A nanobody against a DUF1878 domain-containing protein from Bacilli

The surface this nanobody covers is mostly helical, with exposed hydrophobic side chains lying between an acidic patch and a pair of basic residues. The target is a DUF1878 domain-containing protein from Bacilli. Structures and outcomes alike are computed here, and no affinity has been measured.

Target sequence: MLRLKSEELITLLYHLSIMRKPFKKGIKKKHSKAEVKDFVATYQSILDKLEEVDQEAELHEINLENDEIELLRSFLPWYIGELEAEINEEQQQGLDILKTINHMLLIPA

Starting nanobody: QVQLQESGGGLVQAGGSLRLSCAASGSVSGYSLMTWYRQAPGKQREWVATMTRKGLEFYASSVEGRFTLSRDNAKNTVYLQMNSLKPEDTAVYYCNLFDESSQYWGQGTQVTVSS

Numbering is sequential along each chain, not an antibody scheme. The binder's CDR2 lies against target I10, E51 and Q55, and its CDR3 against target Y14, S17, I18 and K21. Each candidate mutates the baseline, the best design so far.

The first candidate combines G30D, E57I, S102R and Q103S. Binder G30 and S102 make no steady contact, E57 hydrogen-bonds to target Q55 through the backbone, and Q103 bonds to and rests on target Y14. The binder is predicted to hold more tightly, and this becomes the baseline. I57 keeps the backbone bond, S103 only grazes Y14, and D30 and R102 stay clear, while binder F58 gains target S6 and F98 gains Y14. The contacts single out no cause.

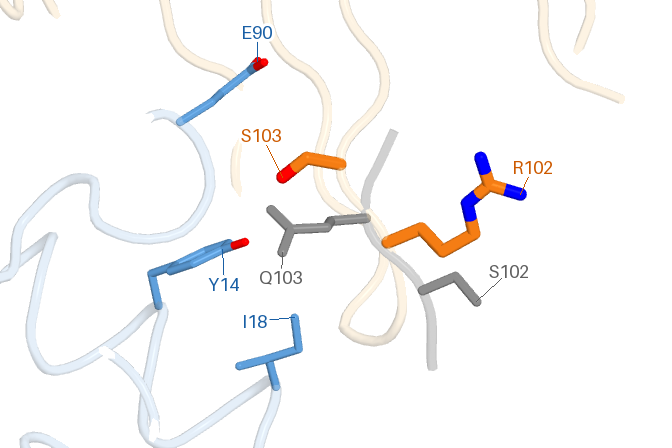
Q103S and S102R near target Y14, I18 and E90, with old side chains gray, new ones orange and target residues blue. Throughout, dashed lines are the polar contacts of just the one model drawn; some don't hold up in repeat predictions, and the text doesn't count them.

K54R changes a CDR2 lysine that leans on target E51. The computed outcome is flat for binding, so the baseline stays. Arginine adds a salt bridge to target E52, perhaps too exposed to be worth much.

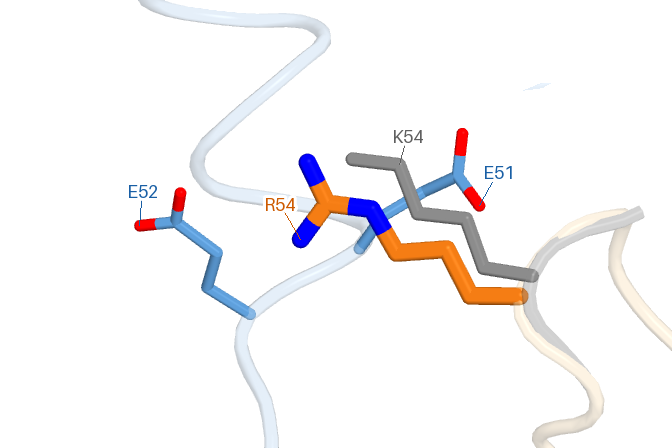
K54R beside target E51 and E52.

F58W replaces a ring nestled among target S6, I10, V53, Q55 and H60. Predicted binding deteriorates sharply. The model finds no reliable pose, suggesting that this pocket cannot take the larger indole.

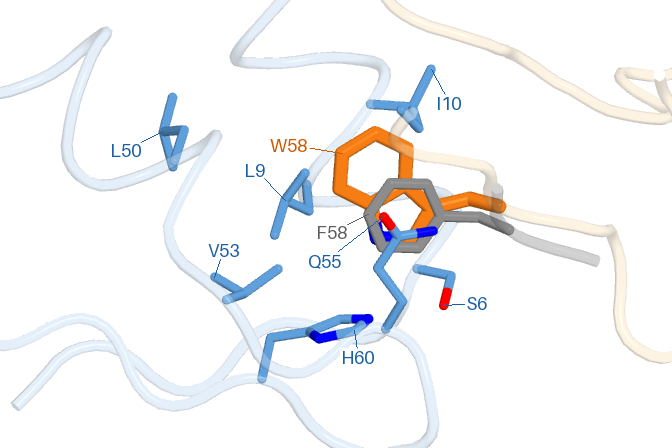
F58W among target S6, L9, I10, V53, Q55 and H60.

Next come K54L, L56V, F58W and S103G. Besides F58 in its pocket, K54 touches target E51, L56 touches E51 and Q55, and S103 grazes Y14. The set seems to hurt modelled binding badly. Again no pose is convincing, and F58W alone could account for that.

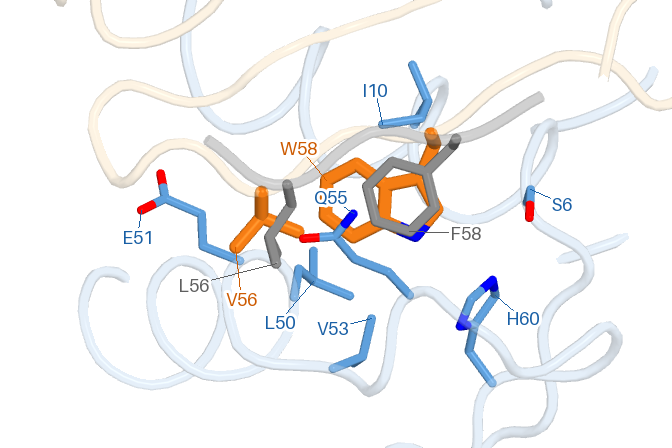
F58W and L56V near target I10, E51, V53 and Q55.

L33F, I57P, F58S and F98L alter the pocket ring, the backbone bond to target Q55, L33's contact with target Y14, and F98's with Y14, S17 and I18. They severely compromise predicted affinity. F33 adds target L13 and L98 keeps S17 and I18, but S58 offers only a hydrogen bond to Q55, and P57, lacking an amide hydrogen, loses the backbone bond. The emptied pocket is a likely contributor.

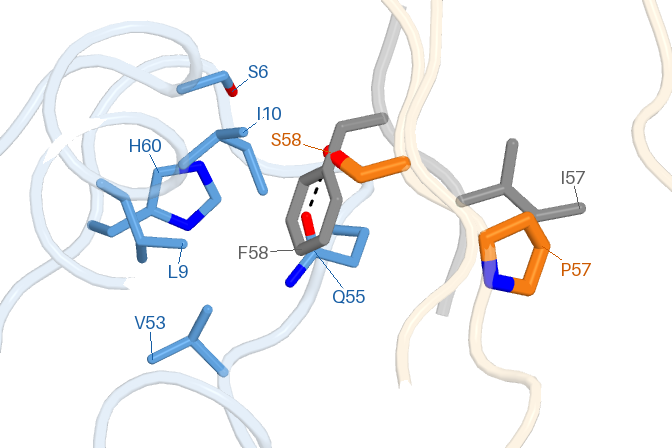
F58S and I57P near target I10, V53, Q55 and H60.

Y31I, R53S, K54R and E100D follow. Binder Y31 and R53 have no steady partner, K54 rests on target E51, and E100 brushes target S17 and I18. Binding is expected to improve, and all four enter the baseline. I31 stays clear, but S53, the unchanged T52 and R54's backbone hydrogen-bond to E51, and R54 forms salt bridges with target D48 and E52. D100 pairs with target R20 and makes a backbone bond to K21. Both loops now complement the local charge, a plausible reason, though K54R alone gave no predicted gain.

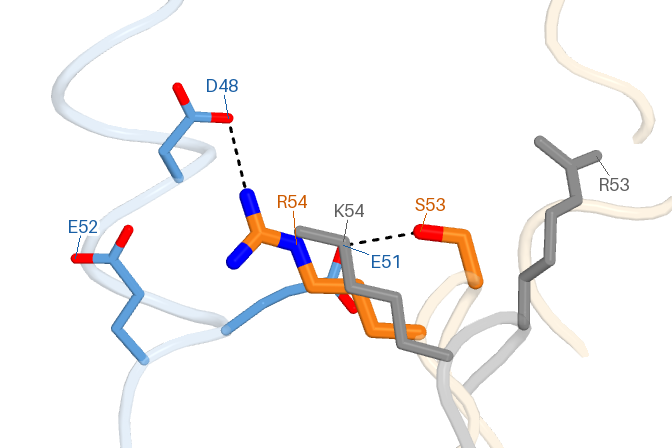
K54R and R53S facing target D48, E51 and E52.

T52G, S53F, R54Q and F58Y change all three residues bonded to target E51, plus the pocket ring. The binder appears far weaker in the prediction. No trustworthy pose emerges, so lost polar bonds cannot be separated from the tyrosine's added hydroxyl.

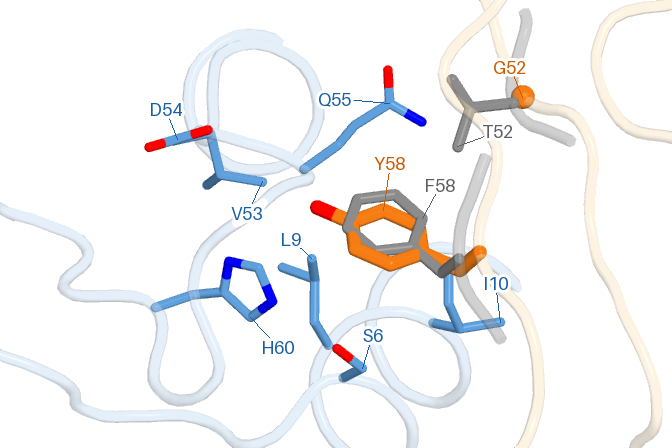
F58Y and T52G near target L9, I10, V53 and Q55.

L56I swaps a leucine lying across target E51 and Q55 for its isomer. The computed result is negative for binding. I56 keeps only Q55, while binder T52 loses target L13, W47 loses I10, and R45 loses a salt bridge to E90. Branching nearer the backbone may shift how the nanobody sits.

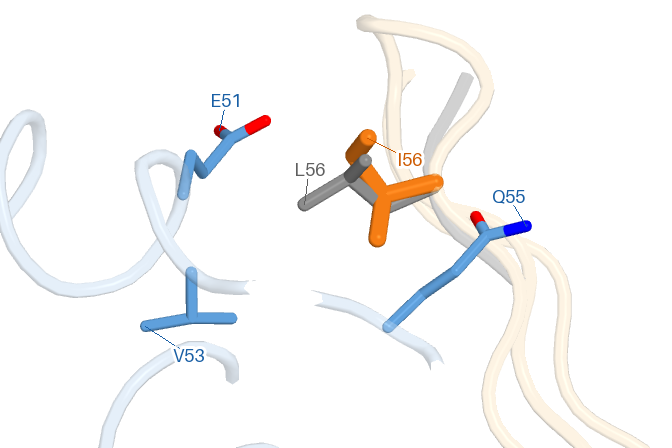
L56I beside target E51, V53 and Q55.

In T52I, L56M, F98L and S101G, the outgoing T52 touches target L13 and bonds to E51, L56 covers E51 and Q55, F98 covers S17 and I18, and S101 bonds to K21. Predicted binding persists about unchanged, and the baseline stands. I52 touches E51 without bonding, M56 keeps Q55, L98 meets target Y14 and I18, and G101 loses its bond. A new salt bridge from binder D100 to target K21 may offset the losses.

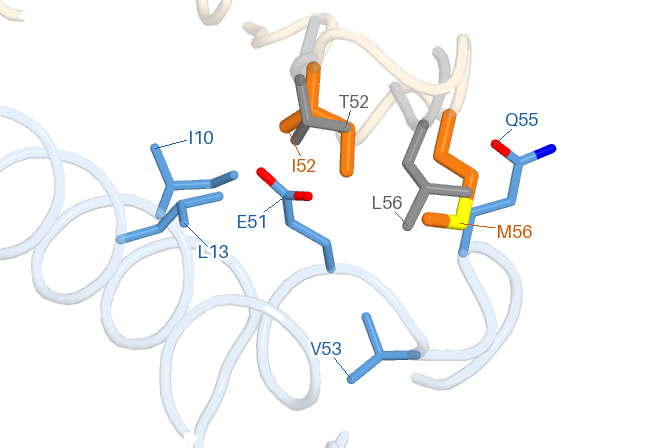
L56M and T52I near target L13, E51 and Q55.

T52R, I57R, F58Q and S103W replace residues bonded to target E51, Q55 and Y14, along with the pocket ring. They seem to damage modelled binding heavily. The complex has no dependable pose; a polar glutamine in a largely hydrophobic pocket is one suspect.

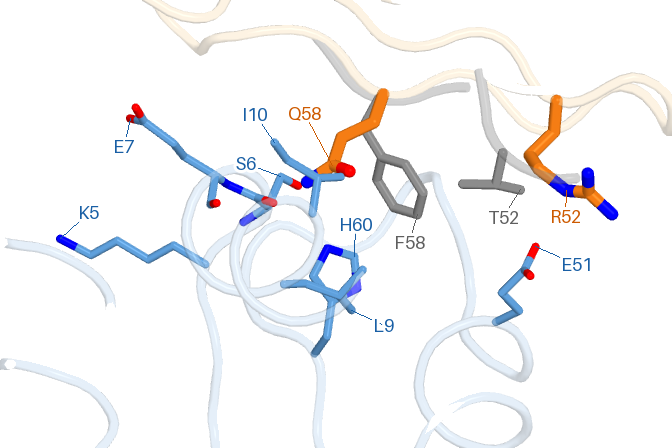
F58Q and T52R laid onto the earlier design's pose, near target L9, I10, E51 and H60.

R54Y replaces the arginine bridging target D48 and E52. The mutation compromises predicted affinity. Tyrosine hydrogen-bonds to D48 and keeps the E51 contacts, but both salt bridges go, so this acidic patch probably prefers a positive charge.

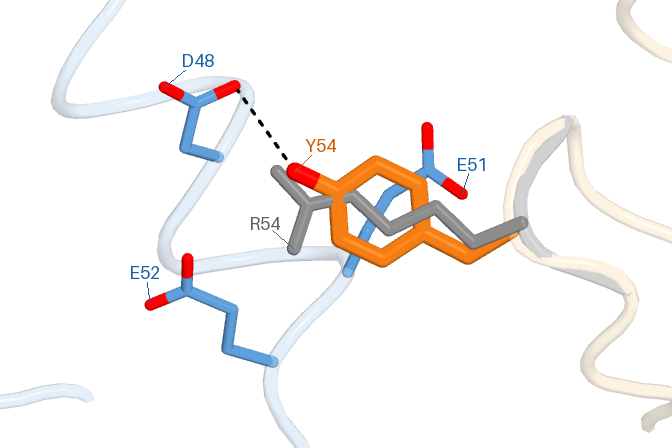
R54Y facing target D48, E51 and E52.

T52R, R54F, L56S and N96Y alter three CDR2 contacts with target E51 and a residue that skims target Y14. Binding is expected to deteriorate greatly. With no credible pose, the cause cannot be read from contacts.

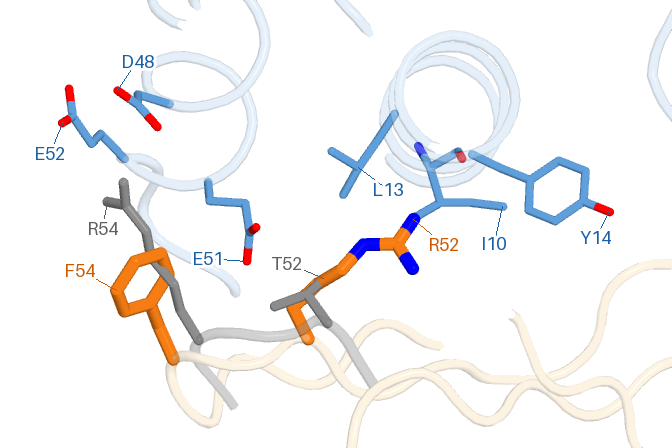
R54F and T52R laid onto the earlier design's pose, near target L13, D48, E51 and E52.

T52R on its own replaces the threonine between target L13 and E51. The binder is predicted to hold much less tightly. Arginine touches both and bonds to the backbone of target L50 and E51, but binder S53 and R54 lose their hydrogen bonds to E51, and L56 loses its contact there. The long side chain probably crowds its neighbours out, and may explain both earlier combinations containing it.

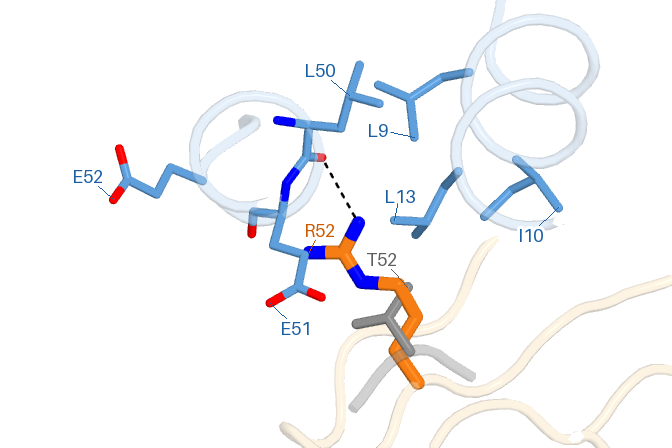
T52R near target L13, L50 and E51.

S53N, L56G, F58M and F98R change a bond to target E51, the leucine over E51 and Q55, the pocket ring, and the ring on target S17 and I18. The computed outcome is strongly negative for binding. N53 disengages, G56 hardly reaches Q55, M58 retains only target L9, I10 and V53, and R98 meets Y14 and I18. A loosened CDR2 is the likely problem.

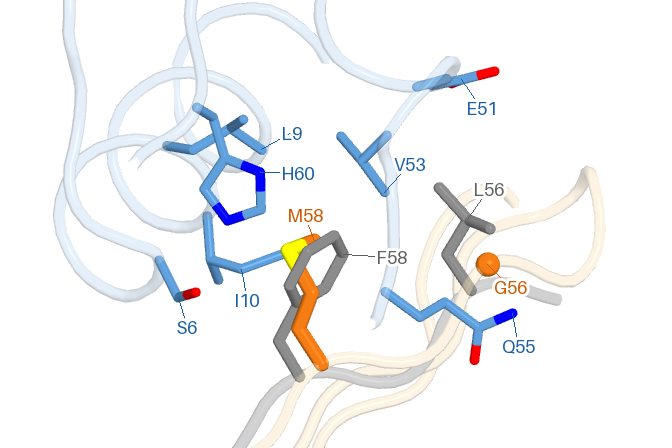
F58M and L56G near target L9, I10, E51 and V53.

With R54K, G55I, L56F and N96R, the outgoing R54 bridges target D48 and E52, G55 grazes Q55, L56 covers E51 and Q55, and N96 skims Y14. Predicted binding deteriorates steeply. F56 adds target E52 and R96 engages Y14, but K54 bridges only E51, and binder T52 loses both L13 and its E51 bond. Extra bulk may distort CDR2, though no single mutation is isolated.

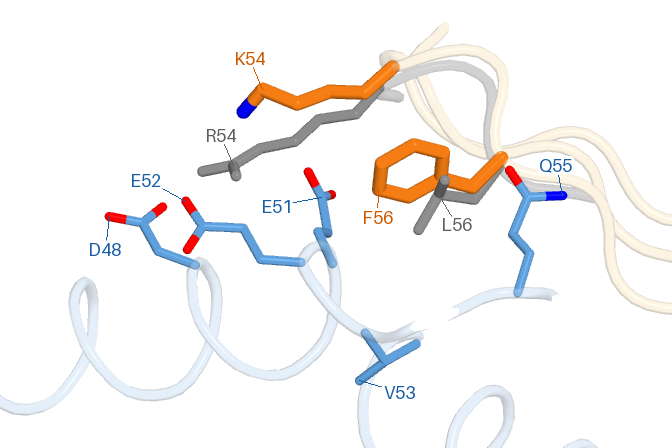
L56F and R54K near target D48, E51, E52 and Q55.

F98A trims the CDR3 ring resting on target S17 and I18. It seems to help modelled binding and joins the baseline. A98 touches target Y14, and although binder S101 loses its bond to target K21, D100 now presses against R20 and K21, with a backbone-to-backbone bond to K21. Removing the ring may let the loop settle closer.

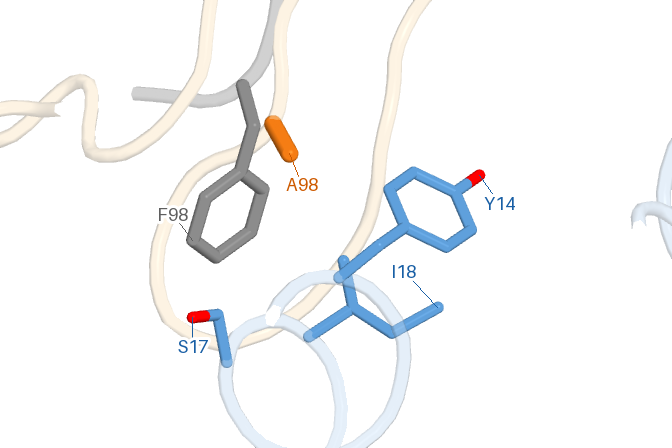
F98A near target Y14, S17 and I18.

That design is the best overall, predicted to bind far better than the start, with a confidently modelled interface. It carries G30D, Y31I, R53S, K54R, E57I, F98A, E100D, S102R and Q103S.

Final nanobody: QVQLQESGGGLVQAGGSLRLSCAASGSVSDISLMTWYRQAPGKQREWVATMTSRGLIFYASSVEGRFTLSRDNAKNTVYLQMNSLKPEDTAVYYCNLADDSRSYWGQGTQVTVSS

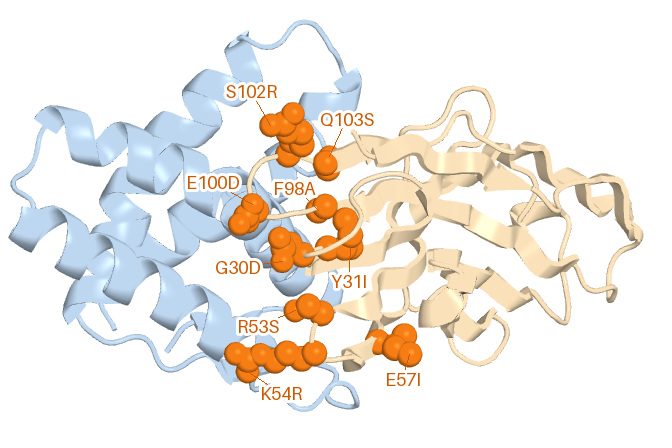
The final complex, target pale blue and binder pale orange, with side chains that differ from the start as orange spheres.

The predictions favor phenylalanine at binder position 58, in the pocket lined by target L9, I10, V53 and H60. Every candidate replacing it fares far worse, though only tryptophan is tested alone. Around target E51 they favor compact hydrogen-bonding residues at binder 52 and 53, leucine at 56, and arginine at 54 reaching target D48 and E52, while the backbone at 57 bonds to target Q55. In CDR3 they favor alanine at 98 and aspartate at 100, facing target R20 and K21. They argue against arginine at 52, isoleucine at 56 and losing the charge at 54, and suggest that added bulk in CDR2 can displace more than it gains.